A phenylalanine on one of the target's strands marks the spot where both helices of an 81-residue minibinder meet the surface. The target is a DUF481 domain-containing protein from Thalassotalea.

Target sequence: MTIKYLALALSVASANVYAEDEVVKLWSGDVDFGYTNLTGNTEESTMAGKVSVTRENKPWKWDVIAESLFSETEDDRTAEKYLAFTRLAYNFTEKNYVFGRATYETDKFSGYDYQSTLTAGVGWNLYDLETLDWDLEAGAGYRSSKVEDPTTGEDEDEPIVTLSTLVDWQFSETASFKQYLSYEKGDESDIAYSRSELKVQVIGALAMKLSYNVKYQSEVPEGSEDTDTETIVSVTYSF

Starting binder: SVARKLRLAVEIREYMYQGANNILESAERRVERRREESGDGEEREEAEEELRRTKIFARFMKRFADALFEEAVKEIEKEAQ

That phenylalanine is the target's Phe33, part of a greasy stretch with charged residues at one end. Each round makes one or more swaps in the binder and compares the result with the current lead, initially the starting design. All structures and binding effects here are model predictions, and experiments might show something different.

## Round 1

What does G19V do in the first helix? The design is predicted to bind far more weakly, and no reliable complex emerges. Binder Gly19 only grazes the target's Tyr35 and Met47, so the likely problem is a lack of room for valine's branched side chain.

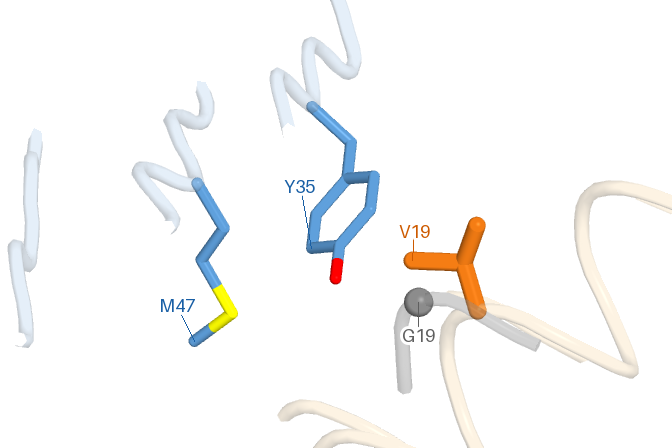
G19V near target Tyr35 and Met47, with the old side chain in gray, the new one in orange and target residues in blue. Throughout, dashed lines are the polar contacts of just the one model drawn; the description keeps to bonds found in a majority of the models.

## Round 2

How does I23A, a turn further along, fare? Predicted binding is about the same. Alanine still rests against target Met47, suggesting that isoleucine's extra bulk adds little. The starting design remains the current lead.

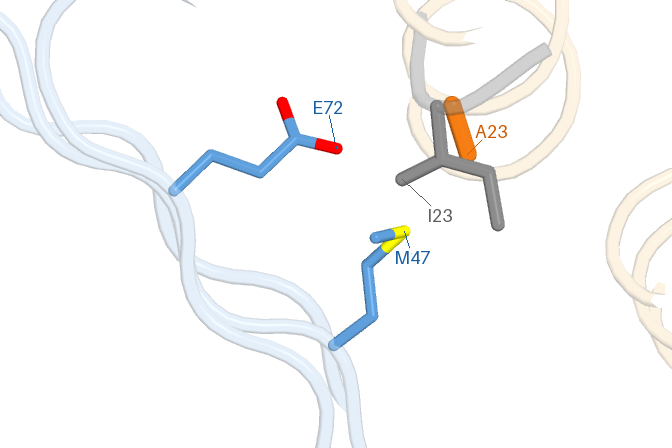
I23A with target Met47 and Glu72.

## Round 3

What follows from M16L in the first helix? This design is predicted to bind more tightly and becomes the current lead. Leucine packs against target Phe33 and Val235, just as methionine does. The contacts don't explain the gain, though a less flexible side chain may cost less to hold in place.

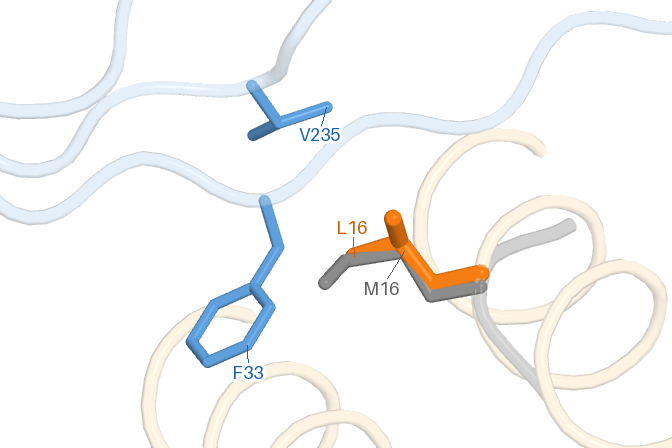
M16L with target Phe33 and Val235.

## Round 4

What is the effect of R53K in the second helix? The predicted effect is negative, and the swap is dropped. Binder Arg53 forms a salt bridge with target Glu80, whereas lysine merely brushes Glu80 and Tyr82. The charge is unchanged, so arginine's reach and broad hydrogen-bonding tip probably matter.

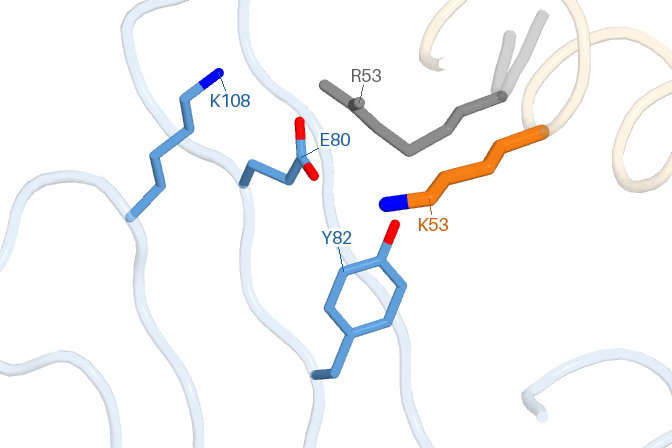
R53K with target Glu80, Tyr82 and Lys108.

## Round 5

How does K5Y, near the binder's N-terminus, compare? Predicted binding hardly changes, so the current lead stays. Lysine skims target Val202 and Ile203, and tyrosine skims only Val202. Binder Leu8 also loses Val202, while binder Ala72 and Ile76 lose Ile203, suggesting that this edge is forgiving.

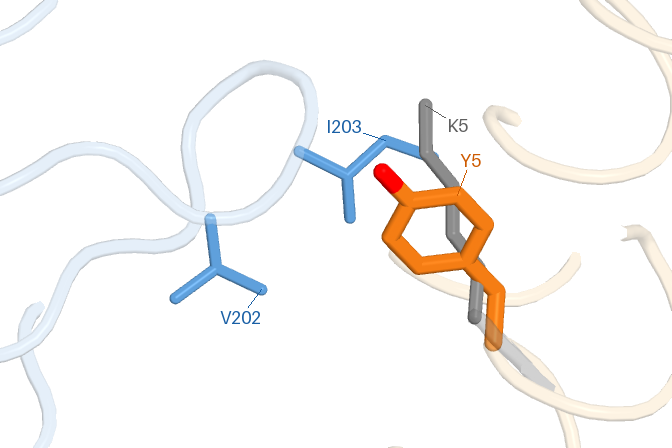
K5Y with target Val202 and Ile203.

## Round 6

What happens with A72E, late in the second helix? The predicted effect is neutral, and the swap is not kept. Glutamate retains alanine's contact with target Ile203, adds packing against Leu206 and hydrogen-bonds to its backbone. Binder Ile12 also reaches Leu206, but binder Leu68 loses target Val235 and binder Glu75 loses Ile203. Gains and losses may cancel.

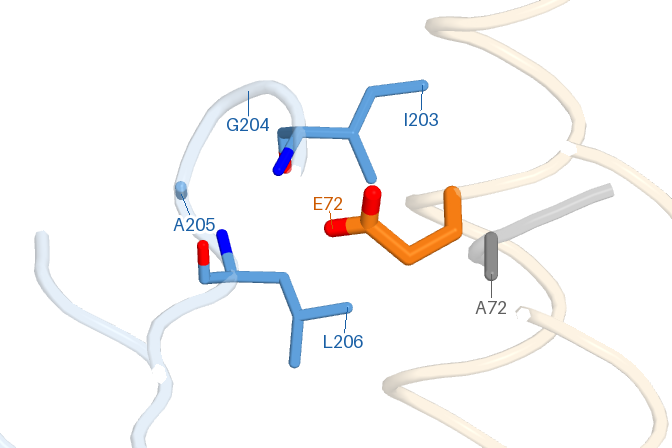
A72E with target Ile203, Gly204, Ala205 and Leu206.

## Round 7

What does L16F/F57N, one swap in each helix, do? The pair is predicted to bind far worse, with no dependable placement on the target. In the current lead, binder Leu16 touches target Phe33 and Val235, and binder Phe57 covers Phe33, Met47, Ala48, Gly49 and Phe70. Crowding at 16 or a small polar group at 57 could be responsible, but the two cannot be separated here.

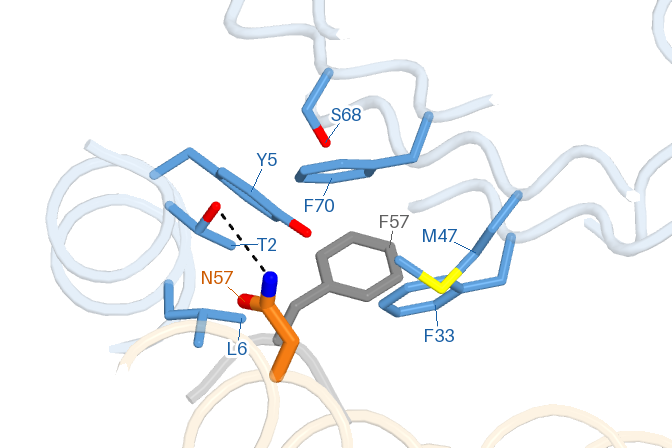
F57N with nearby target residues, including Phe33, Met47 and Phe70.

## Round 8

And F57V on its own? It is predicted to bind much more weakly. Valine keeps target Met47 and Phe70 but loses Phe33, Ala48 and Gly49. Being hydrophobic is evidently not enough: the small alanine and glycine probably leave a hollow that a broad ring fills. Binder Phe57 stays.

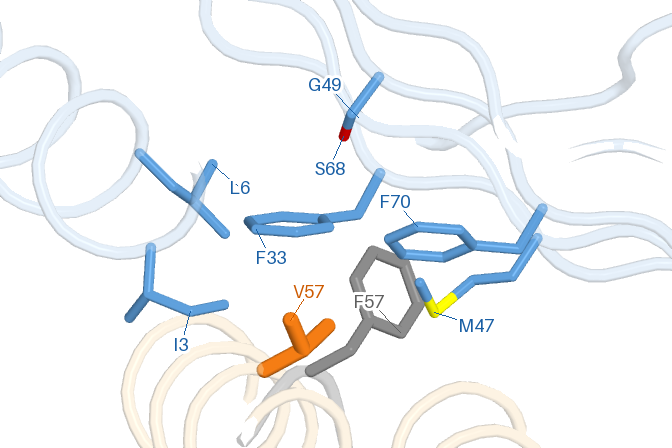
F57V with nearby target residues, including Phe33, Met47, Gly49 and Phe70.

## Round 9

How does R29S/E50N play out at the charged end? The predicted effect is negative, so neither swap is kept. Binder Arg29's salt bridge with target Asp75 disappears, as does binder Glu50's with target Arg77. Serine finds no lasting partner, asparagine only grazes Arg77 and Glu80, and binder Thr54 loses its hydrogen bond to Arg77. Either lost charge pair could contribute.

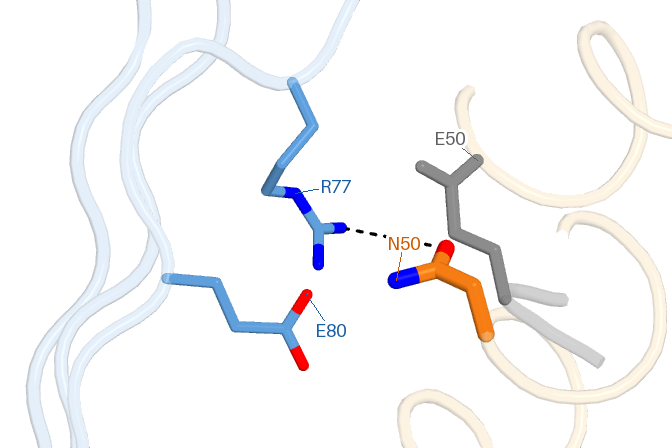
E50N with target Arg77 and Glu80.

## Round 10

What comes of I23S/A67F? The design is predicted to bind better and becomes the current lead. Ser23 keeps the contact with target Met47, while Phe67, in the second helix, packs against target Tyr237 where alanine had no stable contact. Binder Arg30 loses a hydrogen bond to the backbone of target Asp75. The new aromatic pairing is a plausible cause, but neither swap is tested alone.

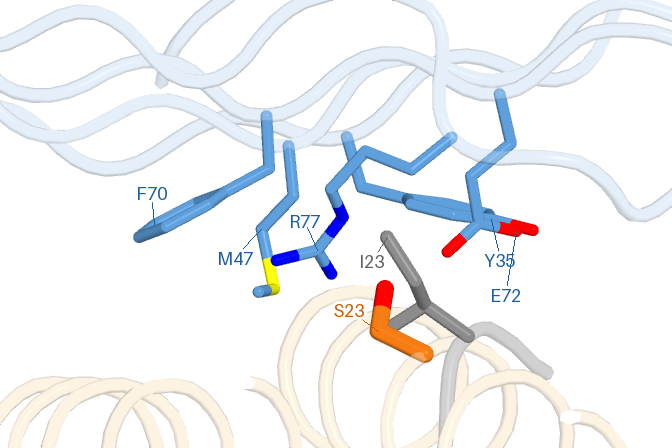
I23S with nearby target residues, including Tyr35, Met47 and Phe70.

## Round 11

How does R53L/I76M fare in the second helix? It is predicted to bind worse and is set aside. Leucine trades the salt bridge to target Glu80 for packing against the target's Lys4, Tyr5 and Leu8, while methionine keeps isoleucine's contact with target Ile203. Among other shifts, binder Glu46 pairs with target Lys108, and binder Ile56 and Phe60 lose target Ile3. The missing Glu80 bridge echoes R53K, though I76M may contribute.

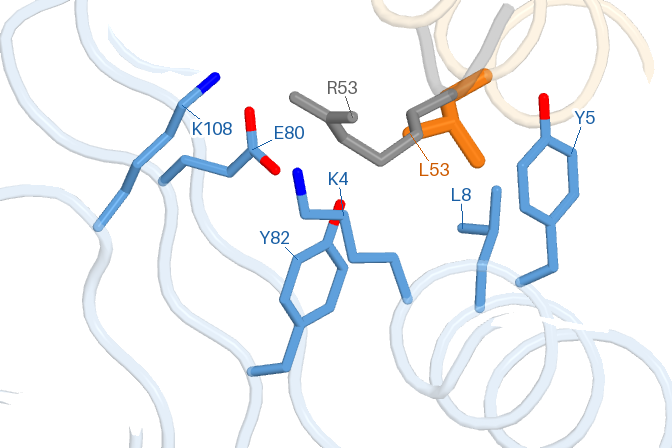
R53L with target Lys4, Tyr5, Leu8, Glu80, Tyr82 and Lys108.

## Round 12

What does F60M change, midway along the second helix? Predicted binding stays about level, and phenylalanine is retained. Methionine keeps the contact with target Ile3 and adds Leu6 and Phe33. Either hydrophobic side chain seems to suit this spot.

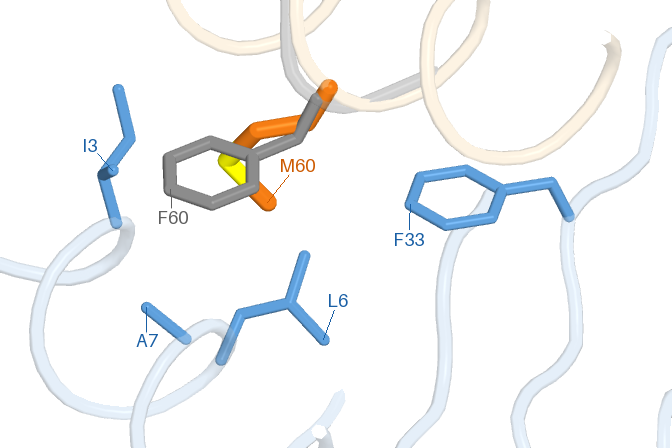
F60M with target Ile3, Leu6, Ala7 and Phe33.

## Round 13

What about S26L in the first helix? The predicted effect is neutral, leaving the current lead in place. Serine's hydrogen bonds to target Glu72 and Asp75 give way to leucine packing against Glu43, Glu44, Ser45, Thr73 and Glu74. Binder Arg29, Arg33 and Glu50 lose salt bridges, while binder Arg30 and Arg34 gain contacts around target Asp75. The new arrangement may compensate for the old.

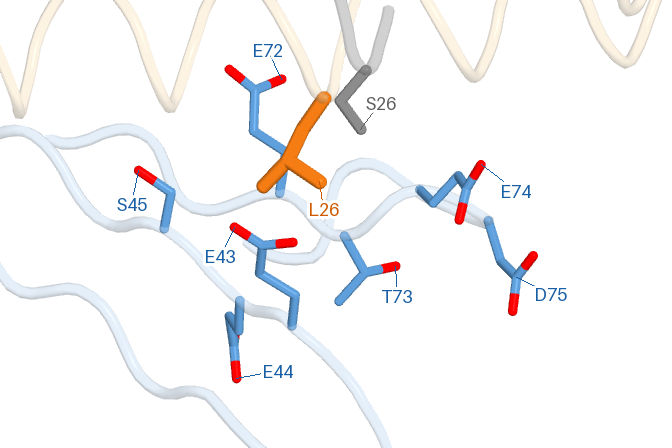
S26L with nearby target residues, including Ser45, Glu72 and Asp75.

## Round 14

How does L16Y/R59I/F67W compare? It is predicted to bind far more weakly and is discarded. Tyr16 packs against target Phe33 and Val235 and hydrogen-bonds to their backbones. Position 59 stays clear of the target, and Trp67 keeps target Tyr237. However, binder Leu8, Ile12 and Met61 lose target Val202, Val235 and Met47, respectively, despite new contacts elsewhere. A ring at 16 may displace its neighbours, but no single swap can be blamed.

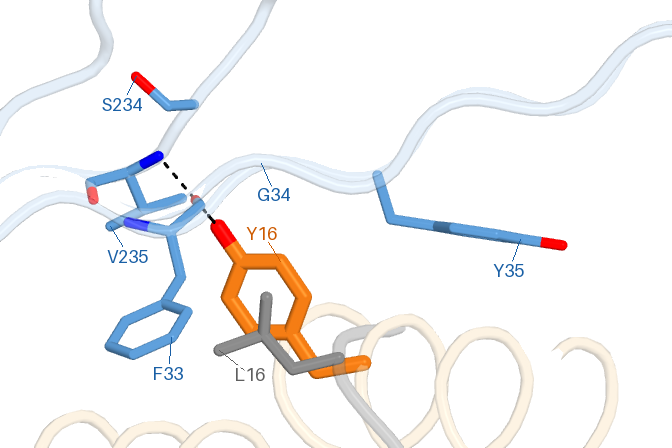
L16Y with target Phe33, Gly34, Tyr35, Ser234 and Val235.

## Round 15

What does N22H/M61S/L68V do? The predicted effect is positive, making this the current lead. His22 hydrogen-bonds to target Ser45, where asparagine bonded to Tyr35. Ser61 keeps target Phe33, gives up Met47, and both packs against and hydrogen-bonds to Tyr35. Val68 keeps target Leu206 and Tyr237 but releases Val235, which binder Tyr15 and Leu16 now touch; Leu16 also reaches Tyr35. Smaller side chains may let the first helix settle closer, though the credit belongs to the set.

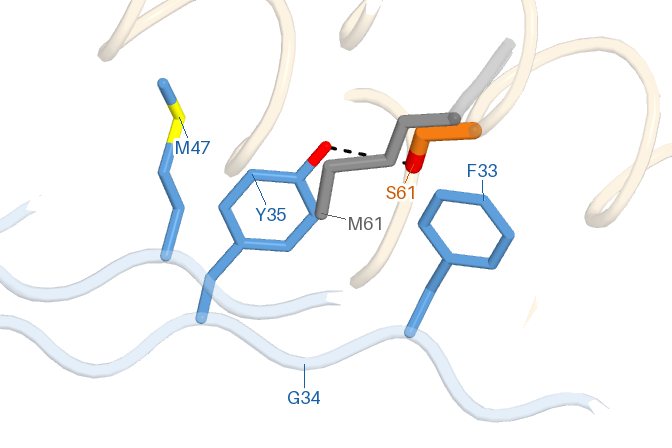
M61S with target Phe33, Gly34, Tyr35 and Met47.

## Round 16

What follows from E50Q/E71P in the second helix? The pair is predicted to bind more weakly and is not kept. Glutamine still touches target Arg77 but cannot form glutamate's salt bridge. Proline loses the contact with target Tyr237 and may distort the helix. Binder His22 also loses its bond to target Ser45, and salt bridges shift around target Asp75 and Asp76. Either swap could account for the decline.

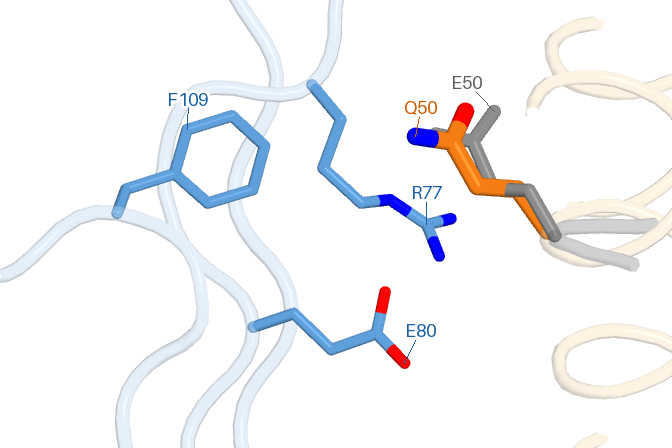
E50Q with target Arg77, Glu80 and Phe109.

## What the target wants

The best design comes from round 15 and carries M16L/N22H/I23S/M61S/A67F/L68V. It is predicted to bind far better than the start, with a confidently modelled interface.

Final binder: SVARKLRLAVEIREYLYQGANHSLESAERRVERRREESGDGEEREEAEEELRRTKIFARFSKRFADFVFEEAVKEIEKEAQ

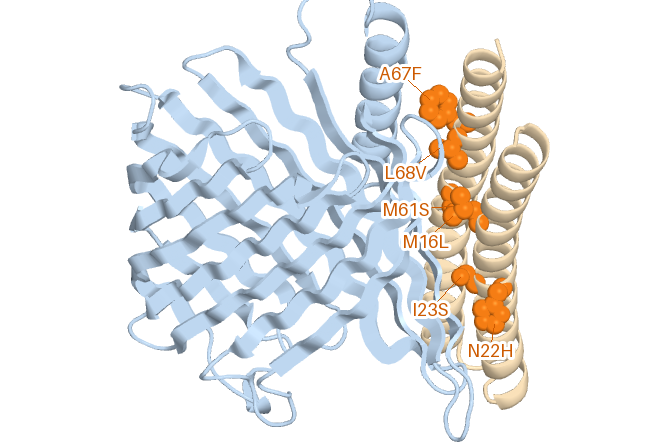
The final complex, with the target in pale blue, the binder in pale orange and side chains that differ from the start as orange spheres.

The predictions favor a closely fitted hydrophobic core: binder Phe57 over target Phe33, Met47 and Phe70, leucine at binder position 16 against target Phe33 and Val235, and glycine at binder position 19. At the charged end, they favor binder Arg53 opposite target Glu80 and, less certainly, binder Glu50 opposite target Arg77 and binder Arg29 opposite target Asp75.

Binder Phe67 against target Tyr237 is supported only as part of a combination, as are the binder's His22, Ser23, Ser61 and Val68. Binder positions 5, 23, 26, 60 and 72 tolerate the single swaps tried, and added contacts there bring no predicted gain.

In the binder, the predictions argue against adding bulk at 19, shrinking Phe57 or replacing Arg53. On the weaker evidence of combined swaps, they also discourage aromatic rings at 16, a neutral side chain at 50 and proline at 71.